Side-chain substitutions in a minibinder against rubrerythrin

Target, rubrerythrin from Syntrophomonadaceae: MSSYEVSPQLISKIERIIDHDFEAMSLLAEVSEDIRDPTVRALITDIIGDEYGHVRFFTLLLASVTTIPVKTKMNEEYSVNLEEDNI

Starting minibinder: MKMSKSEIILLILRIILRIEEIHRELIKEFKQAAQQELAEAKKKAVTSGFGGGEGDKISFLENLISTLESLEKLYAVLEKEVREEIEEVEQ

The two are predicted to dock like this:
Amino acid sequence: MSSYEVSPQLISKIERIIDHDFEAMSLLAEVSEDIRDPTVRALITDIIGDEYGHVRFFTLLLASVTTIPVKTKMNEEYSVNLEEDNI
Amino acid sequence: MKMSKSEIILLILRIILRIEEIHRELIKEFKQAAQQELAEAKKKAVTSGFGGGEGDKISFLENLISTLESLEKLYAVLEKEVREEIEEVEQ
């Protein structure tokens, strides 16, 4: 259906990266609970922000390459809305 | 046993380094899978001609691979910078 359908192996790689990003954010959040130094907390916050950005990118990528019923609800003339979500 | 400020910083830097190393490995594996899929899409396009819709998939995969190569380089630079910070703190 979609011209962007890719192999299950490729999908699996995207999912592994997303899982890693969430695990990294969770670990850094737990570690930060015991840290009061402002410089160290800023470093942790910056890295969590990077991992969140990666989650957003790979989640949108995953959605673009999986079979999604994007033609449901008669949104063919509104397919532009889906393209705007690809930032 | 108590941890000094430098020991806490080292712990955090080592955690960050490991996170970045794993991410780079996963990006490399993703790139390899994408390269294989691109090769298959190009082979299919040759046998079915231009009208098979493979051009959109090929263009997508080529852009994806270029992005993944850039991410690999980024993580390599970040890893080097974290290792240098670890060395400075350990002095």
């Amino acid at each position: 259906m979609s011209s962007y359908e890719v192999s299950p192996q490729l999908i699996s790689k995207i999912e592994r990266i997303i899982d890693h990003d969430f695990e990294a954010m969770s670990l850094l959040a737990e570690v930060s609970e015991d840290i009061r130094d402002p410089t160290v907390r800023a470093l942790i916050t910056d890295i969590i922000g990077d991992e969140y950005g990666h989650v957003r990118f790979f989640t949108l990528l995953l959605a673009s390459v999986t079979t999604i019923p994007v033609k449901t609800k008669m949104n063919e003339e509104y397919s532009v809305n889906l393209e705007e979500d690809n930032i | 046993m108590k941890m000094s400020k430098s020991e806490i910083i080292l712990l955090i830097l080592r955690i960050i380094l490991r996170i970045e190393e794993i991410h780079r490995e996963l990006i490399k594996e993703f790139k390899q899978a994408a390269q294989q899929e691109l090769a298959e899409a190009k082979k299919k396009a040759v046998t079915s001609g231009f009208g098979g819709g493979e051009g959109d998939k090929i263009s997508f995969l080529e852009n994806l691979i270029s992005t993944l190569e850039s991410l690999e380089k980024l993580y390599a630079v970040l890893e080097k910078e974290v290792r240098e910070e670890i060395e400075e703190v350990e002095q």

All structures and binding outcomes described here were computed predictions, with no experiment behind them.

(1) With the starting design as the template, the first variant carried H23→N/A33→Y in helix 1. Binder H23 had lain against target I17, H20 and H54 and hydrogen-bonded to D21, while binder A33 had touched target K13. By the model, the variant was far less likely to bind, and it was dropped. No reliable bound arrangement emerged. Asparagine may have filled too little of the space left by the ring, or tyrosine may have been too bulky for its site.

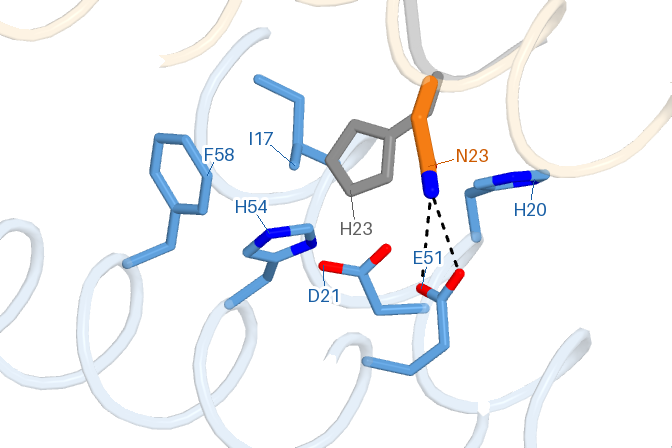
Binder H23→N near target I17, H20, D21 and H54, with the old side chain in gray, the new one in orange and target residues in blue. Throughout, dashed lines are the polar contacts of just the one model drawn; the text goes by what most predictions agree on, which may be fewer bonds.

(2) The substitutions I8→P/I15→W replaced isoleucines of helix 1 that had rested on target I35 and L27, respectively. The pair was expected to reduce affinity and was not kept. P8 made no lasting contact, while W15 reached target L27 and V31. Elsewhere, binder L71 gained contact with target F58, and binder K5 lost its salt bridge to target D37. Proline, which cannot donate a backbone hydrogen bond, may have disturbed the helix, although the tryptophan could also have contributed.

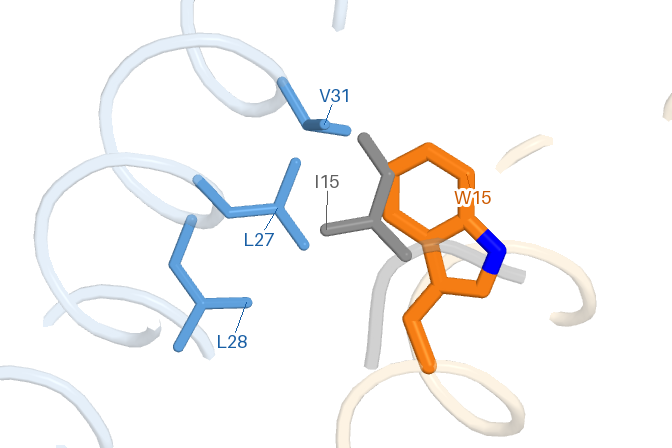
Binder I15→W beside target L27, L28 and V31.

(3) Both helices were altered in A33→V/L71→P. Binder A33 had sat against target K13, and L71, in helix 2, had only grazed target F58. Predicted affinity fell sharply, and the template stayed as it was. The model could not place this variant on the target with confidence. Since the leucine had offered so little contact, the likelier cause was distortion of helix 2 by proline.

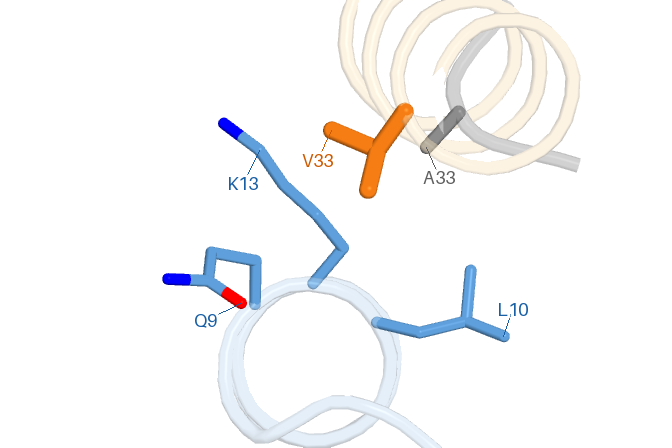
Binder A33→V with target Q9, L10 and K13.

(4) In L26→H/F60→V, the binder exchanged a leucine that had packed against target R16, I17 and H20, and a phenylalanine that had met target Y4, L61 and V65. This variant was much less likely to bind, by the model, and was set aside. It yielded no dependable complex. Histidine brought polarity to a site that had held a hydrocarbon side chain, and valine offered far less surface than an aromatic ring, so either might have undermined the packing.

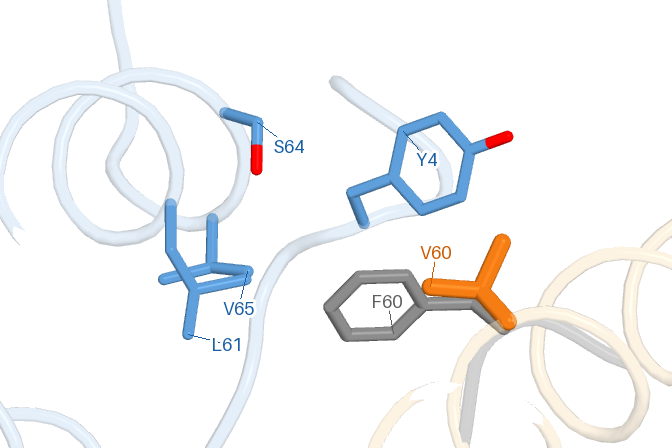
Binder F60→V, superimposed on the template's pose, among target Y4, L61, S64 and V65.

(5) The single substitution I8→S put a small polar residue where isoleucine had leaned on target I35. It was expected to enhance affinity, and the variant became the template. Serine only brushed I35, and binder E29 lost its salt bridge to target R16, so the contacts did not explain the gain. A large hydrophobic residue was apparently unnecessary here, which suggested that variant 2 had suffered from something other than the removal of I8.

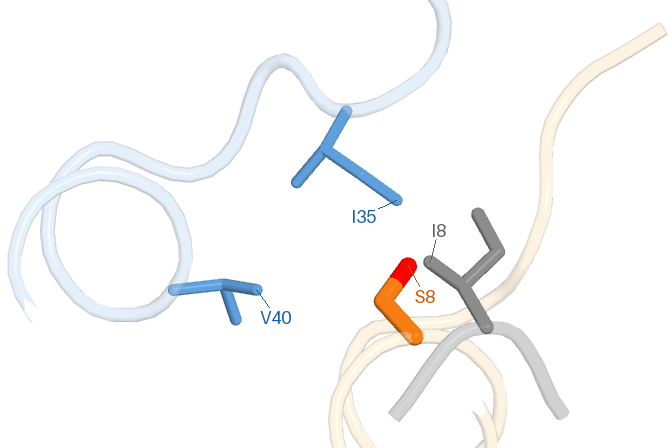
Binder I8→S next to target I35 and V40.

(6) The pair I15→E/E29→N changed an isoleucine that had covered target L27 and V31 and a glutamate that had formed a salt bridge with target K13. A large reduction in affinity was predicted, and neither substitution was retained. The binding mode was too uncertain for contacts to be assigned. Placing a carboxylate against a nonpolar patch and removing the lysine's charged partner were both plausible costs.

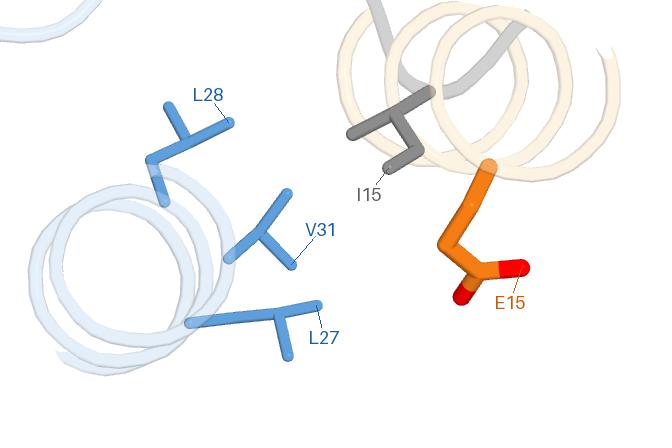
Binder I15→E facing target L27, L28 and V31.

(7) Leucines entered helix 1 through I9→L/F30→L. Binder I9 had scarcely reached target V40, whereas F30 had nestled among target L10, K13, I14, I17 and L61. The model found this variant more likely to bind, making it the new template. L9 settled against V40, and L30 kept the phenylalanine's partners except L61. Binder S8 also gained packing with target I35, and binder I12 with target V40. The helix may have seated more closely, though neither substitution could be credited alone.

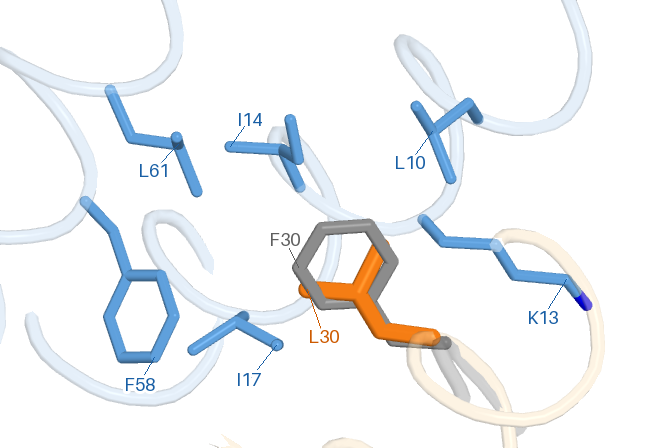
Binder F30→L amid target L10, K13, I14, I17 and L61.

(8) In the binder's N-terminal loop, M3→I replaced a methionine in glancing contact with target D34 and I35. The change was expected to reduce affinity and was discarded. I3 found no stable partner. Although binder K5 gained a salt bridge to target D37, binder S8 lost its packing with target I35 and V40, as did binder I12 with target L43. The branched side chain may have shifted the start of the helix, at a cost that the ion pair did not repay.

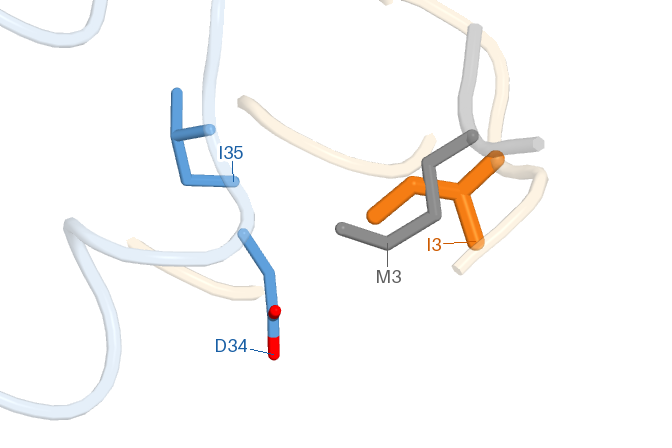
Binder M3→I near target D34 and I35.

(9) The substitution L64→Y enlarged a residue of helix 2 that had rested against target L61. By the model, binding became far less likely, so leucine was retained. No trustworthy bound structure was obtained. Because the substitution came alone, the loss could be assigned to this position, where a rigid phenol ring may have been too long for the space or may have buried its hydroxyl without a partner.

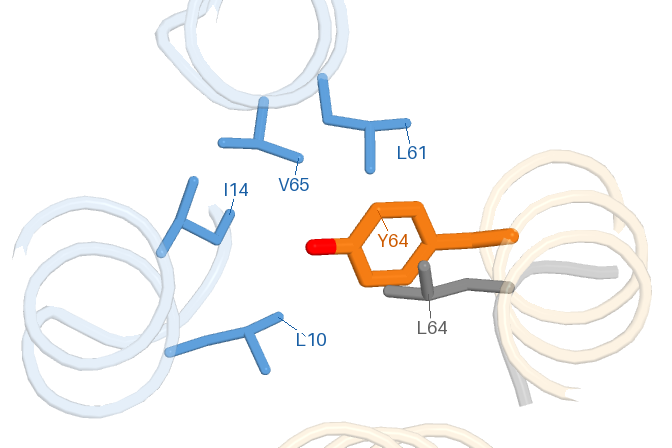
Binder L64→Y with target L10, I14, L61 and V65.

(10) Also in helix 2, K57→A shortened a lysine that had hydrogen-bonded to the backbone of target E5. Expected affinity declined, and the template was unchanged. Alanine touched target Y4 but lacked the hydrogen bond. In addition, binder E29 lost its packing and salt bridge with target K13, and binder E37 its contact with target V6. The lysine probably helped to hold the target's N-terminal loop against the binder.

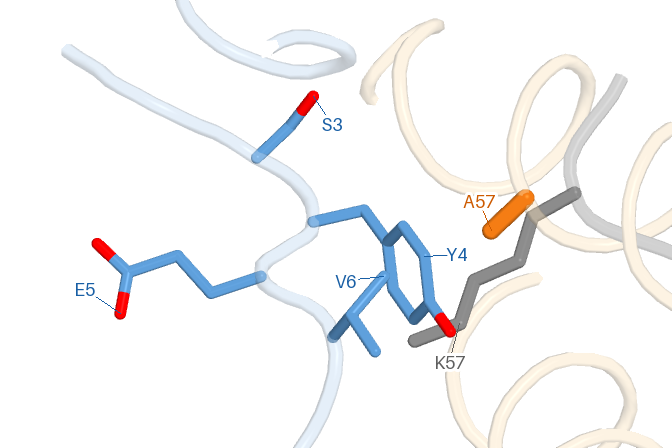
Binder K57→A alongside target S3, Y4, E5 and V6.

(11) The next variant combined H23→F/A33→V. In the template, H23 had contacted target H20 and H54, with hydrogen bonds to D21 and H54, while A33 had only skimmed target L10 and K13. Together the substitutions were expected to enhance affinity, and both passed into the template. F23 gave up the hydrogen bonds but packed among target I17, H20, H54 and F58, and V33 met target Q9, L10 and K13. Fuller nonpolar packing apparently outweighed the polar losses, although each residue's share remained unknown. The tolerance of valine here also pointed to proline as the problem in variant 3.

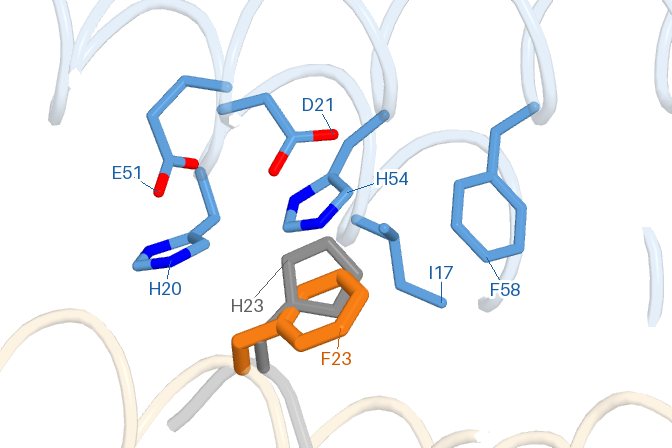
Binder H23→F among target I17, H20, D21, H54 and F58.

(12) The substitutions M1→N/G52→E affected the binder's first residue and a glycine early in helix 2, neither of which had consistently touched the target. The variant was about as likely to bind as the template, by the model, and was not adopted. The new side chains likewise found no steady partners, which probably explained their lack of effect.

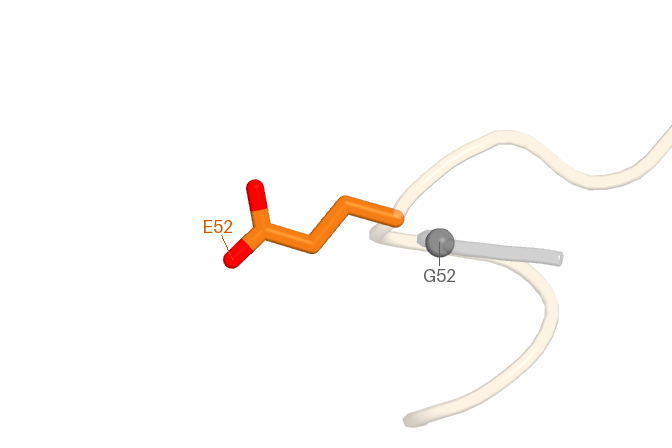
Binder G52→E, with no target residue near enough to be shown.

(13) With L11→F, an aromatic ring replaced a helix 1 leucine at the fringe of target V31 and I35. Predicted affinity was essentially unchanged, and the template kept its leucine. F11 did pack against V31, but an added contact at the rim of the interface seemed to be worth little.

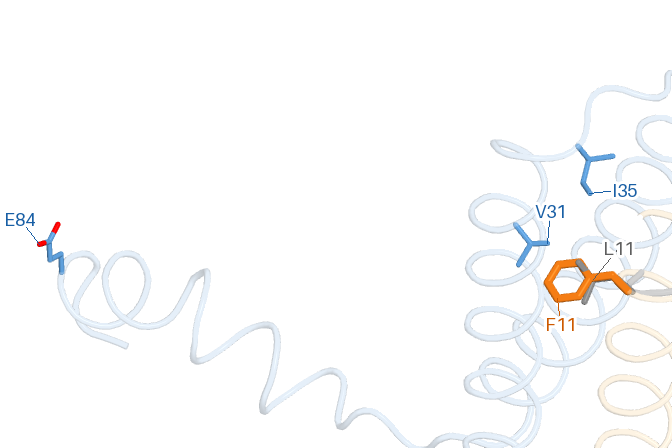
Binder L11→F beside target V31 and I35.

(14) Adjacent glycines, where the binder's connecting loop entered helix 2, were exchanged in G51→T/G52→E. Neither had made a persistent target contact. The pair was expected neither to enhance nor to reduce affinity appreciably, and the template stood. T51 and E52 also remained unengaged, suggesting that this junction could accept larger polar residues without profiting from them.

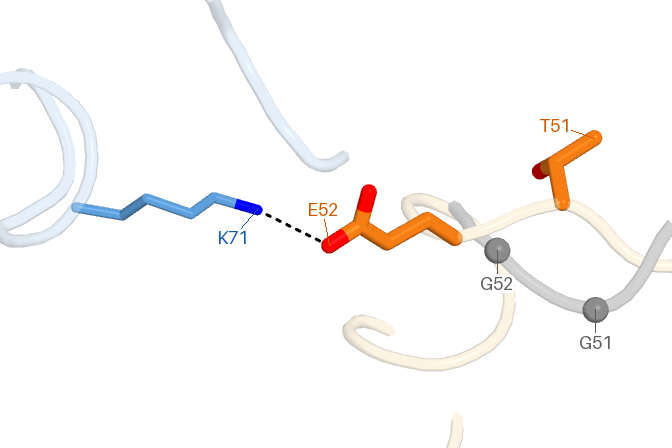
Binder G51→T/G52→E, shown with target K71.

(15) In M1→N/E37→D, a change at the unengaged N-terminus accompanied the shortening of an acidic residue in helix 1. Binder E37 had packed against target V6 and S7 and hydrogen-bonded to both the backbone and side chain of S7. The modelled likelihood of binding hardly moved, and the variant was not carried forward. N1 stayed free, while the aspartate kept only the bond to the serine side chain. That interaction may have sufficed, or the position may have contributed little overall.

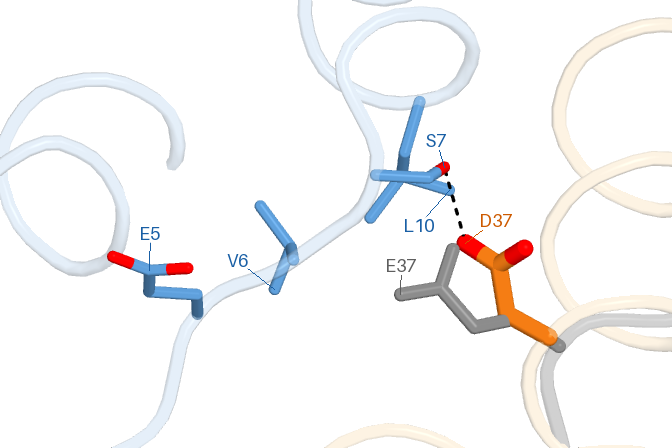
Binder E37→D near target E5, V6, S7 and L10.

(16) The pair G52→E/G53→A replaced glycines at the start of helix 2. G52 had lacked a regular partner, and G53 had lightly touched target Y4. Affinity was expected to stay about level, so the template was retained. E52 made no steady contact, and A53 merely grazed target S3 and Y4. Both residues generally favor a helix more than glycine does, but they seemed too peripheral to affect recognition.

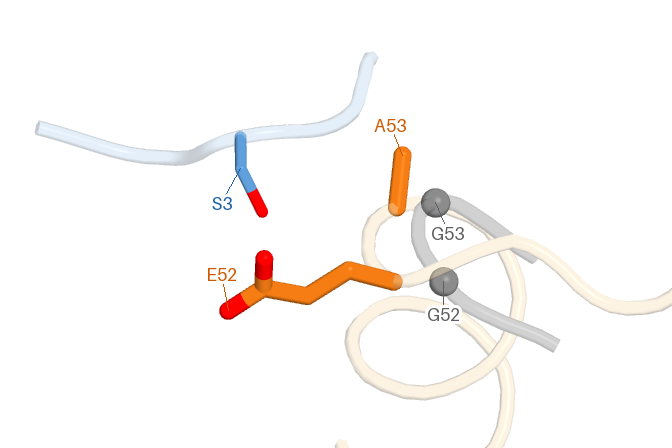
Binder G52→E/G53→A next to target S3.

(17) The variant G52→E/L71→M joined the same substitution of an unengaged glycine to that of a leucine in marginal contact with target F58. By the model, it was about equally likely to bind, and it did not replace the template. E52 again had no stable partner, whereas M71 lay against target F57 and F58. The added packing may have been offset by the cost of ordering a flexible methionine.

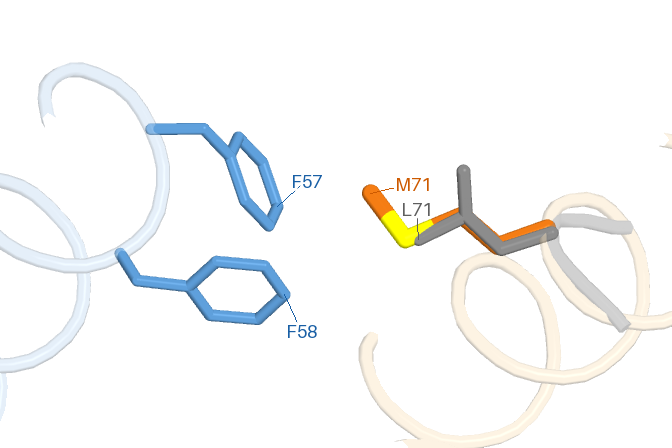
Binder L71→M with target F57 and F58.

The best design was variant 11, which carried I8→S/I9→L/H23→F/F30→L/A33→V relative to the start. Its interface was predicted with confidence, and by the model it was far more likely to bind than the starting design.

Final minibinder: MKMSKSESLLLILRIILRIEEIFRELIKELKQVAQQELAEAKKKAVTSGFGGGEGDKISFLENLISTLESLEKLYAVLEKEVREEIEEVEQ

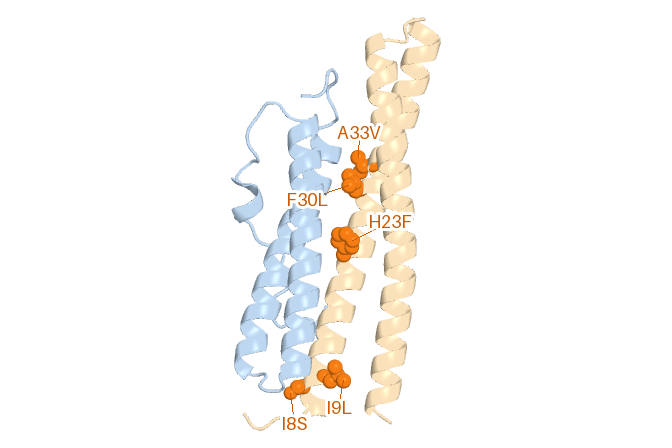
The final complex, with the target in pale blue, the binder in pale orange and side chains that differ from the start as orange spheres.

For this target, the predictions favored a long, mostly nonpolar face on binder helix 1. Binder I12, I15, I16 and I19 covered the target's hydrophobic surface from A24 to I47, while I22, L26 and I27 met the region around target I17, H20 and F58. Most of these were never varied, so their importance was inferred from contacts. The preferred substitutions were a small serine at position 8, leucines at 9 and 30 together, and phenylalanine at 23 together with valine at 33. On helix 2, the favored design kept aromatic F60 against target Y4, L61 and V65, and aliphatic L64 against target L61.

Polar contacts completed the modelled interface. The best supported was that of binder K57 with the backbone of target E5, accompanied by binder E29, E37 and Y75 pairing with target K13, S7 and H54, respectively. Aspartate served about as well at 37, and the substitutions tried at binder positions 1, 11 and 51 to 53 made little difference, as did methionine at 71.

The predictions disfavored tyrosine at binder position 64 strongly, and also alanine at 57 and isoleucine at 3. With less certainty, because the substitutions came in pairs, they argued against proline within either helix, charged or polar replacements for I15 and L26, tryptophan at 15, asparagine at 23 or 29, tyrosine at 33, and valine in place of F60.